The target is the staphylobilin-producing heme oxygenase 1 of Staphylococcus aureus.

Target sequence: MKFMAENRLTLTKGTAKDIIERFYTRHGIETLEGFDGMFVTQTLEQEDFDEVKILTVWKSKQAFTDWLKSDVFKAAHKHVRSKNEDESSPIINNKVITYDIGYSYMK

Starting minibinder sequence: SREERFEKIKNAAFEIVRRIMRKGNPSPELMELLGEANYLAWALLYVMQATGDEKLSERLYKKIRKTLRKIGRKYYGTEDIDELLEKL

In silico complex, binder last:
């Protein structure tokens, strides 16, 4: 059964655009055989914070787990940027939620 | 608890990386260790919250602990992670 992971980010108000733009390059995730797609969404009508959800779709839960063990994942998360180290991270909190996909269709 | 231990070391790794990067220009060797800690902490976060795989979580915990202790020993004179945080 296809699998989806959601990384739900609670962000400092006004920072969602900057976070979303970081995903325009996909960082090699698209090269993985078991990867089927992604959505990066901003939740509408938030007042006190921004909320972004990074949704990744996989052929199976094992494919997602294989990504976590991959050199693609390591490379994407190993780079530590010096110019952002003095500023507070815009990420206040994150929660990962997982799904079995019972049905999907994309026109 | 085991989950508290995993959460604590994950948070410690992110905080140690942030504080060292804030203080200046790490050597290339230290930068490599900081990158390793950062990637392992993200991996542990996903494994804990997305898969619940306790065996993989424990393996990642041990790798993070080993990396943080090496940073502390080589650059800050301590293998105690709490003491390392206090020094930063």
């Amino acid at each position: 059964m296809k699998f989806m992971a959601e990384n739900r980010l609670t962000l400092t108000k006004g920072t969602a655009k900057d976070i979303i733009e970081r995903f325009y390059t996909r960082h090699g995730i698209e090269t993985l055989e078991g990867f089927d797609g992604m959505f990066v969404t901003q939740t509408l009508e938030q007042e006190d914070f921004d909320e972004v959800k990074i949704l990744t779709v996989w052929k199976s839960k094992q494919a997602f787990t294989d990504w976590l063990k991959s050199d693609v994942f390591k490379a994407a998360h190993k780079h530590v940027r010096s110019k952002n180290e003095d500023e507070s991270s815009p990420i206040i909190n994150n929660k990962v939620i997982t799904y079995d996909i019972g049905y999907s269709y994309m026109k | 608890s085991r989950e508290e231990r995993f959460e604590k070391i994950k948070n410690a790794a992110f905080e140690i990386v942030r504080r060292i990067m804030r203080k200046g220009n790490p050597s290339p060797e230290l930068m490599e260790l900081l990158g390793e800690a950062n990637y392992l902490a993200w991996a542990l976060l996903y494994v804990m919250q997305a898969t619940g795989d306790e065996k993989l979580s424990e393996r990642l915990y041990k790798k993070i602990r080993k990396t943080l202790r090496k940073i502390g020993r080589k650059y800050y004179g301590t293998e105690d992670i709490d003491e390392l945080l206090e020094k930063l």

All structures and outcomes here are computed predictions, with none measured in an experiment.

## Mutant 1: Y39H

Y39H, in binder helix 2, leaves predicted binding about level with the starting design, which remains the incumbent. Like tyrosine, histidine lies against target F73, K74, H77 and K78. A hydrogen bond forms between its backbone and that of H77, while binder E36 loses its salt bridges to target K74 and K78, so the effects may cancel.

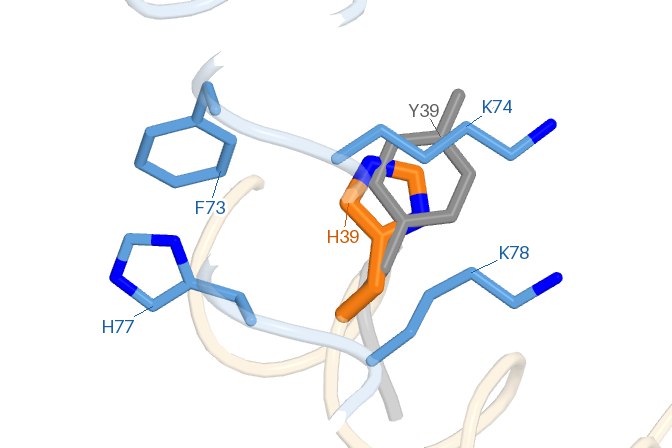
Y39H with the old side chain in gray, the new one in orange, and target F73, K74, H77 and K78 in blue. Dashes in these pictures mark polar contacts in a single prediction; a bond that most other predictions lack is treated as absent in the text.

## Mutant 2: R22K and E32D

The R22K and E32D mutant slightly outperforms the incumbent in silico and replaces it. In binder helix 1, R22 has no stable partner, whereas K22 grazes target E87. In helix 2, the shorter D32 keeps the salt bridge to target K78. These similar contacts do not reveal which change helps.

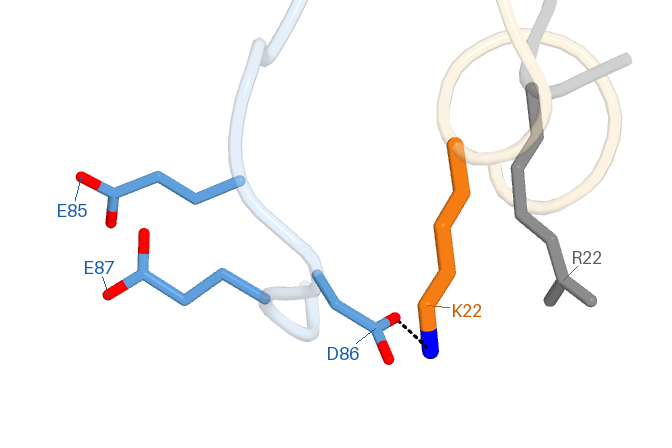
R22K beside target E85, D86 and E87.

## Mutant 3: E36D

With E36D, predicted binding is slightly stronger, and the change is kept. Glutamate at this helix 2 position pairs with target K74 and K78, but aspartate reaches only K78. Binder Y39 also loses contact with target F73. The shorter acid appears sufficient beside these lysines, although the contacts do not explain the gain.

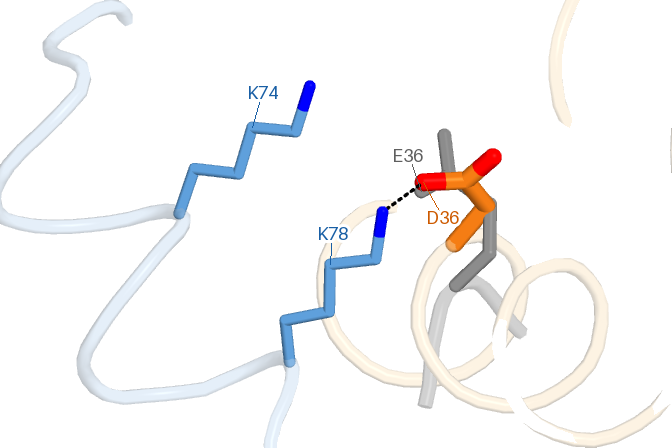
E36D beside target K74 and K78.

## Mutant 4: R19K

R19K is predicted to be harmless but no improvement, so the incumbent stays. Neither basic side chain steadily engages the target from this helix 1 position. Binder M21, G24 and N25 gain contacts with target R81, without evident benefit.

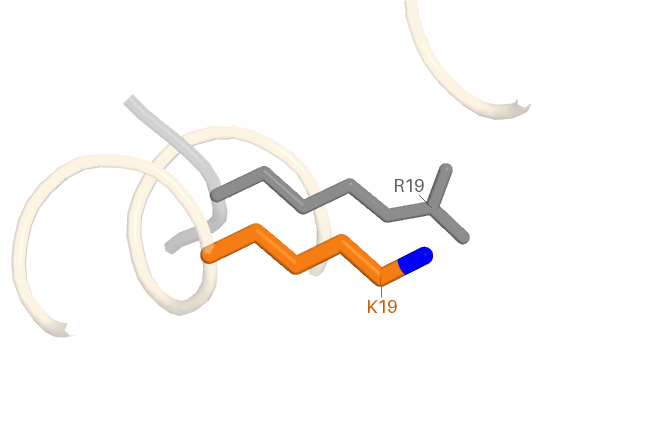
R19K, with no target residue near enough to draw.

## Mutant 5: Y61E

Y61E performs about as well as the incumbent in silico and is not adopted. In binder helix 3, neither the ring nor the acid has a lasting target contact, which probably explains the tolerance. Elsewhere, binder K22 meets target E85 and binder Y39 regains target F73.

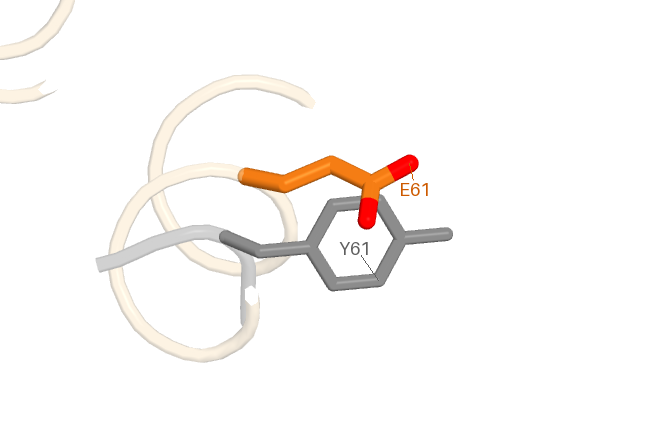
Y61E, with no target residue within drawing range.

## Mutant 6: D36E and W42Y

Combining D36E with W42Y makes predicted binding slightly weaker, and neither is kept. Binder E36 recovers the salt bridge to target K74. Further along helix 2, W42 touches target F73 and H77, while the smaller tyrosine retains only H77. Binder A43 also loses F73, although Y39 regains it. Undoing E36D could by itself account for the decline.

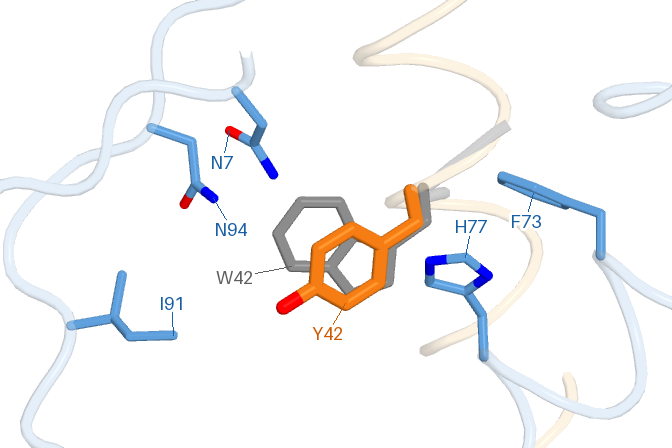
W42Y among target N7, F73, H77, I91 and N94.

## Mutant 7: M21E and Y46W

The mutant carrying M21E and Y46W underperforms in silico and is dropped. In binder helix 1, M21 touches target V80 and S82; glutamate keeps V80 and hydrogen-bonds to the R81 backbone. In helix 2, Y46 nestles among target F64, W67, L68, F73 and V96 and hydrogen-bonds to N7. Tryptophan loses that bond and the W67 contact. The bulkier ring, lacking a hydroxyl, may fit less well, but its effect is not isolated.

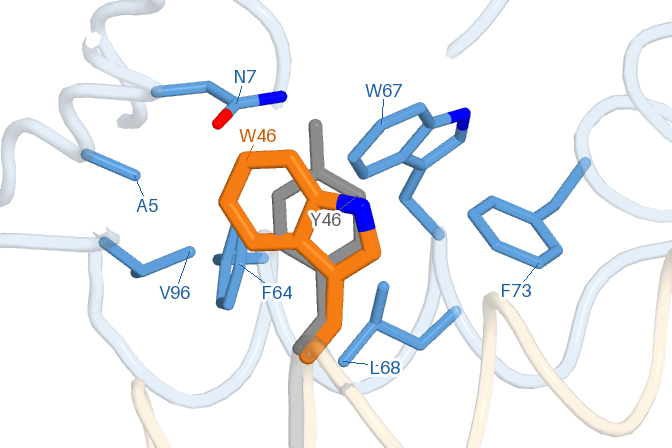
Y46W among target N7, F64, W67, L68, F73 and V96.

## Mutant 8: V17E

V17E is predicted to be harmful, and the incumbent stands. Valine in binder helix 1 rests against target V80. Glutamate keeps that contact and adds a salt bridge to target R81 and a hydrogen bond to its backbone, while binder N38 loses V80. The cost of placing a charge against a nonpolar residue plausibly outweighs the new bonds.

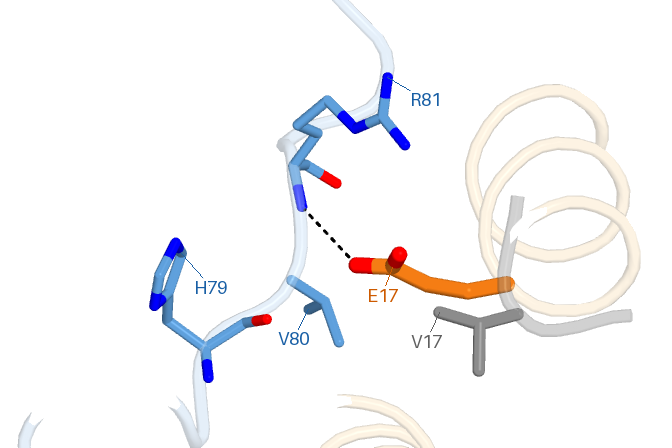
V17E beside target H79, V80 and R81.

## Mutant 9: N38K and W42Y

Together, N38K and W42Y are predicted to be neutral and are not carried forward. In binder helix 2, N38 touches target V80 and hydrogen-bonds to the H77 backbone. Lysine instead bonds to the H79 backbone and pairs with target E85, while binder Y42 keeps target F73 and H77. Binder V17, L45 and Y46 lose target V80, N94 and F64, respectively, perhaps offsetting the new salt bridge.

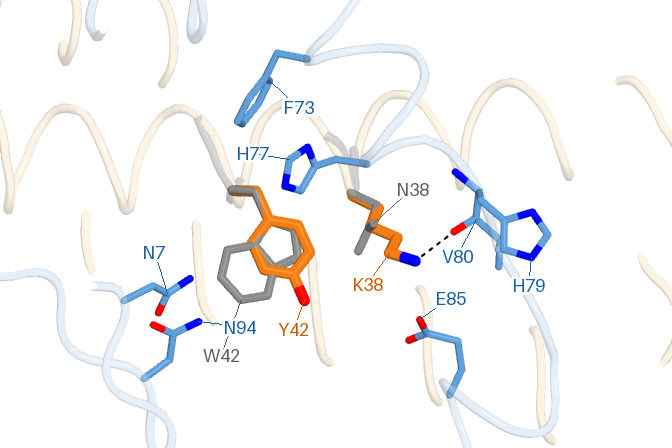
N38K and W42Y with target residues including F73, H77, H79, V80 and E85.

## Mutant 10: M21E and Y39E

With M21E and Y39E, predicted binding is far weaker, and both are discarded. Binder position 21 again trades target S82 for R81. At position 39, glutamate keeps tyrosine's contacts with target K74 and H77 and adds a backbone hydrogen bond to H77, but binder W42 loses target F73. Replacing largely nonpolar side chains with acids may be costly here, although neither change is tested alone.

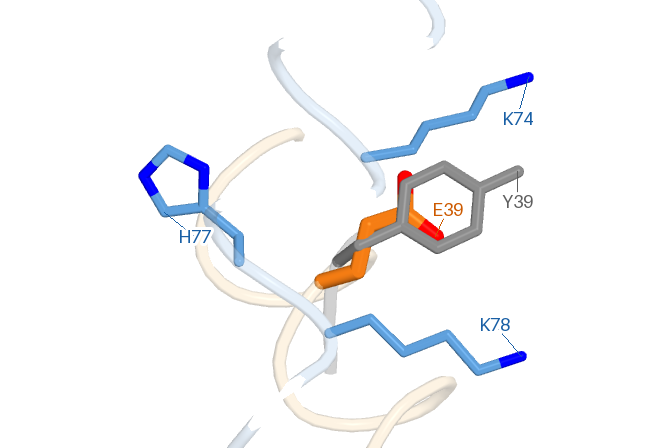
Y39E beside target K74, H77 and K78.

## Mutant 11: K22E and D36E

The K22E and D36E mutant slightly underperforms the incumbent in silico and is set aside. Binder position 22 swaps a glancing contact with target E87 for one with K83, and binder E36 again reaches target K74 as well as K78. The result fits a mild preference for aspartate at 36, though the charge reversal may contribute.

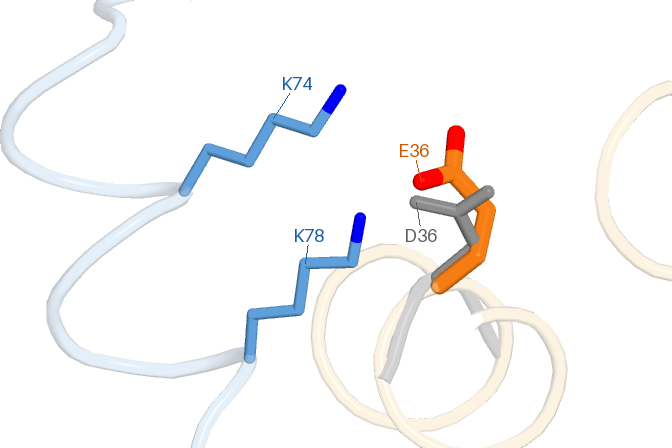
D36E beside target K74 and K78.

## Mutant 12: M31E and A43K

The pair M31E and A43K is predicted to be helpful, and this mutant becomes the incumbent. Both lie in binder helix 2. M31 only brushes target V80, whereas glutamate forms a salt bridge with R81. K43 retains alanine's contact with target F73 and hydrogen-bonds to the L68 backbone, as suits a long hydrocarbon stem with a charged tip. Elsewhere, binder K10 bonds to target N94, and target F73 gains binder Y39 but loses W42. Either change, or both, could supply the benefit.

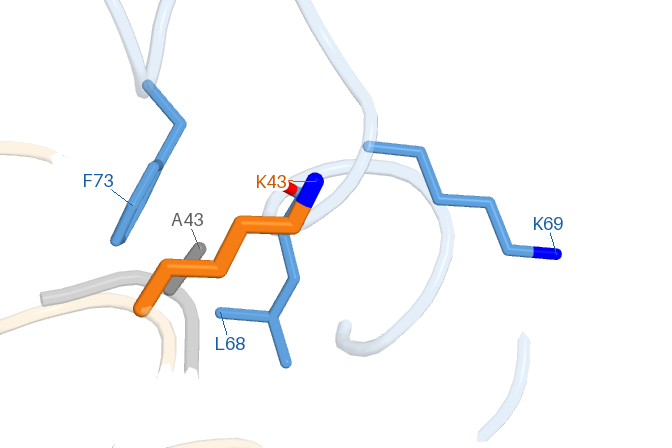
A43K beside target L68, K69 and F73.

## Mutant 13: G35L and D36W

Introducing G35L and D36W into helix 2 weakens predicted binding, so the incumbent is retained. Binder G35 skims target H77, K78 and V80, while leucine presses against K78, H79 and V80. Tryptophan lies along target K74 and K78 but cannot keep aspartate's salt bridge. Binder E31 and D32 also lose their bridges to target R81 and K78, suggesting that added bulk is a poor substitute for charge pairing here.

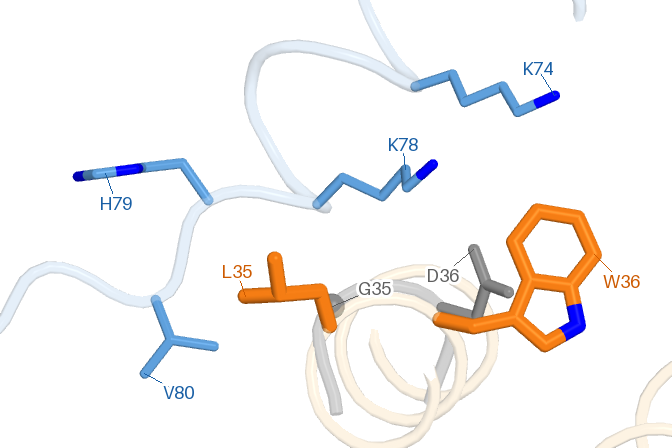
G35L and D36W beside target K74, K78, H79 and V80.

## Mutant 14: Y46V

Y46V underperforms in silico and is not kept. Valine still touches target F64 and L68 but gives up tyrosine's contacts with W67, F73 and V96 and its hydrogen bond to N7. Binder W42 and L45 also lose target N94 and V96, respectively. A small aliphatic side chain seems unable to fill this pocket.

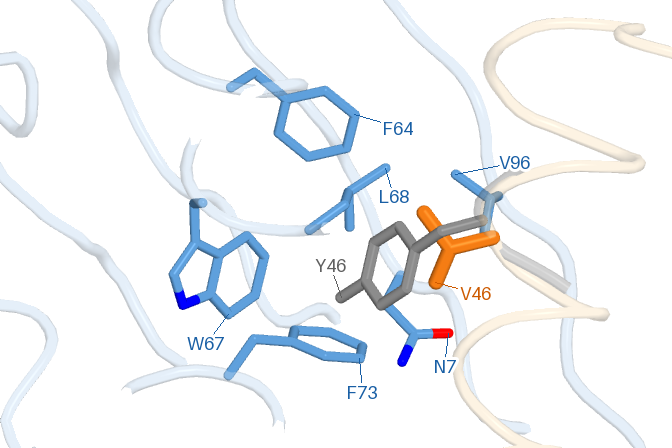
Y46V among target N7, F64, W67, L68, F73 and V96.

## The final design and what the target favors

The best design is mutant 12, which carries R22K, M31E, E32D, E36D and A43K and far outperforms the starting design in silico, with a confidently predicted interface.

Final sequence: SREERFEKIKNAAFEIVRRIMKKGNPSPELEDLLGDANYLAWKLLYVMQATGDEKLSERLYKKIRKTLRKIGRKYYGTEDIDELLEKL

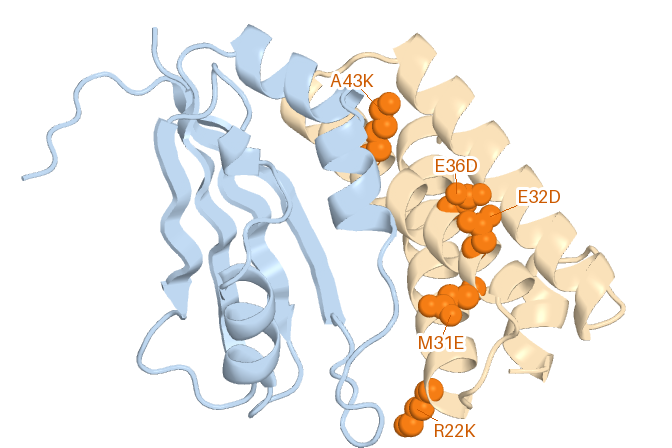
The final complex, with the target in pale blue, the binder in pale orange and side chains that differ from the start as orange spheres.

Binder helix 2 carries most of the modelled interface. The predictions favor tyrosine at 46, where it spans the nonpolar pocket of target F64, W67, L68, F73 and V96 and bonds to N7. Aromatic residues at binder 39 and 42 lie against target H77; histidine is tolerated at 39, and tyrosine possibly at 42. Binder N38 and Q49 bond to the target backbone, and L45 and A50 add nonpolar contact, though of these only N38 is varied.

The predictions also favor acids facing target K78 and R81, with aspartate at binder 36 and, on evidence from paired changes, aspartate at 32 and glutamate at 31. Lysine at 43, reaching the target L68 backbone, has the same qualified support. Against target V80, they favor nonpolar side chains at binder 17 and probably 21. They disfavor shrinking Y46 and perhaps enlarging it, crowding 35 and 36 with bulky hydrophobic residues, and placing acids at 17 or at 21 and 39 together, even when new polar bonds form.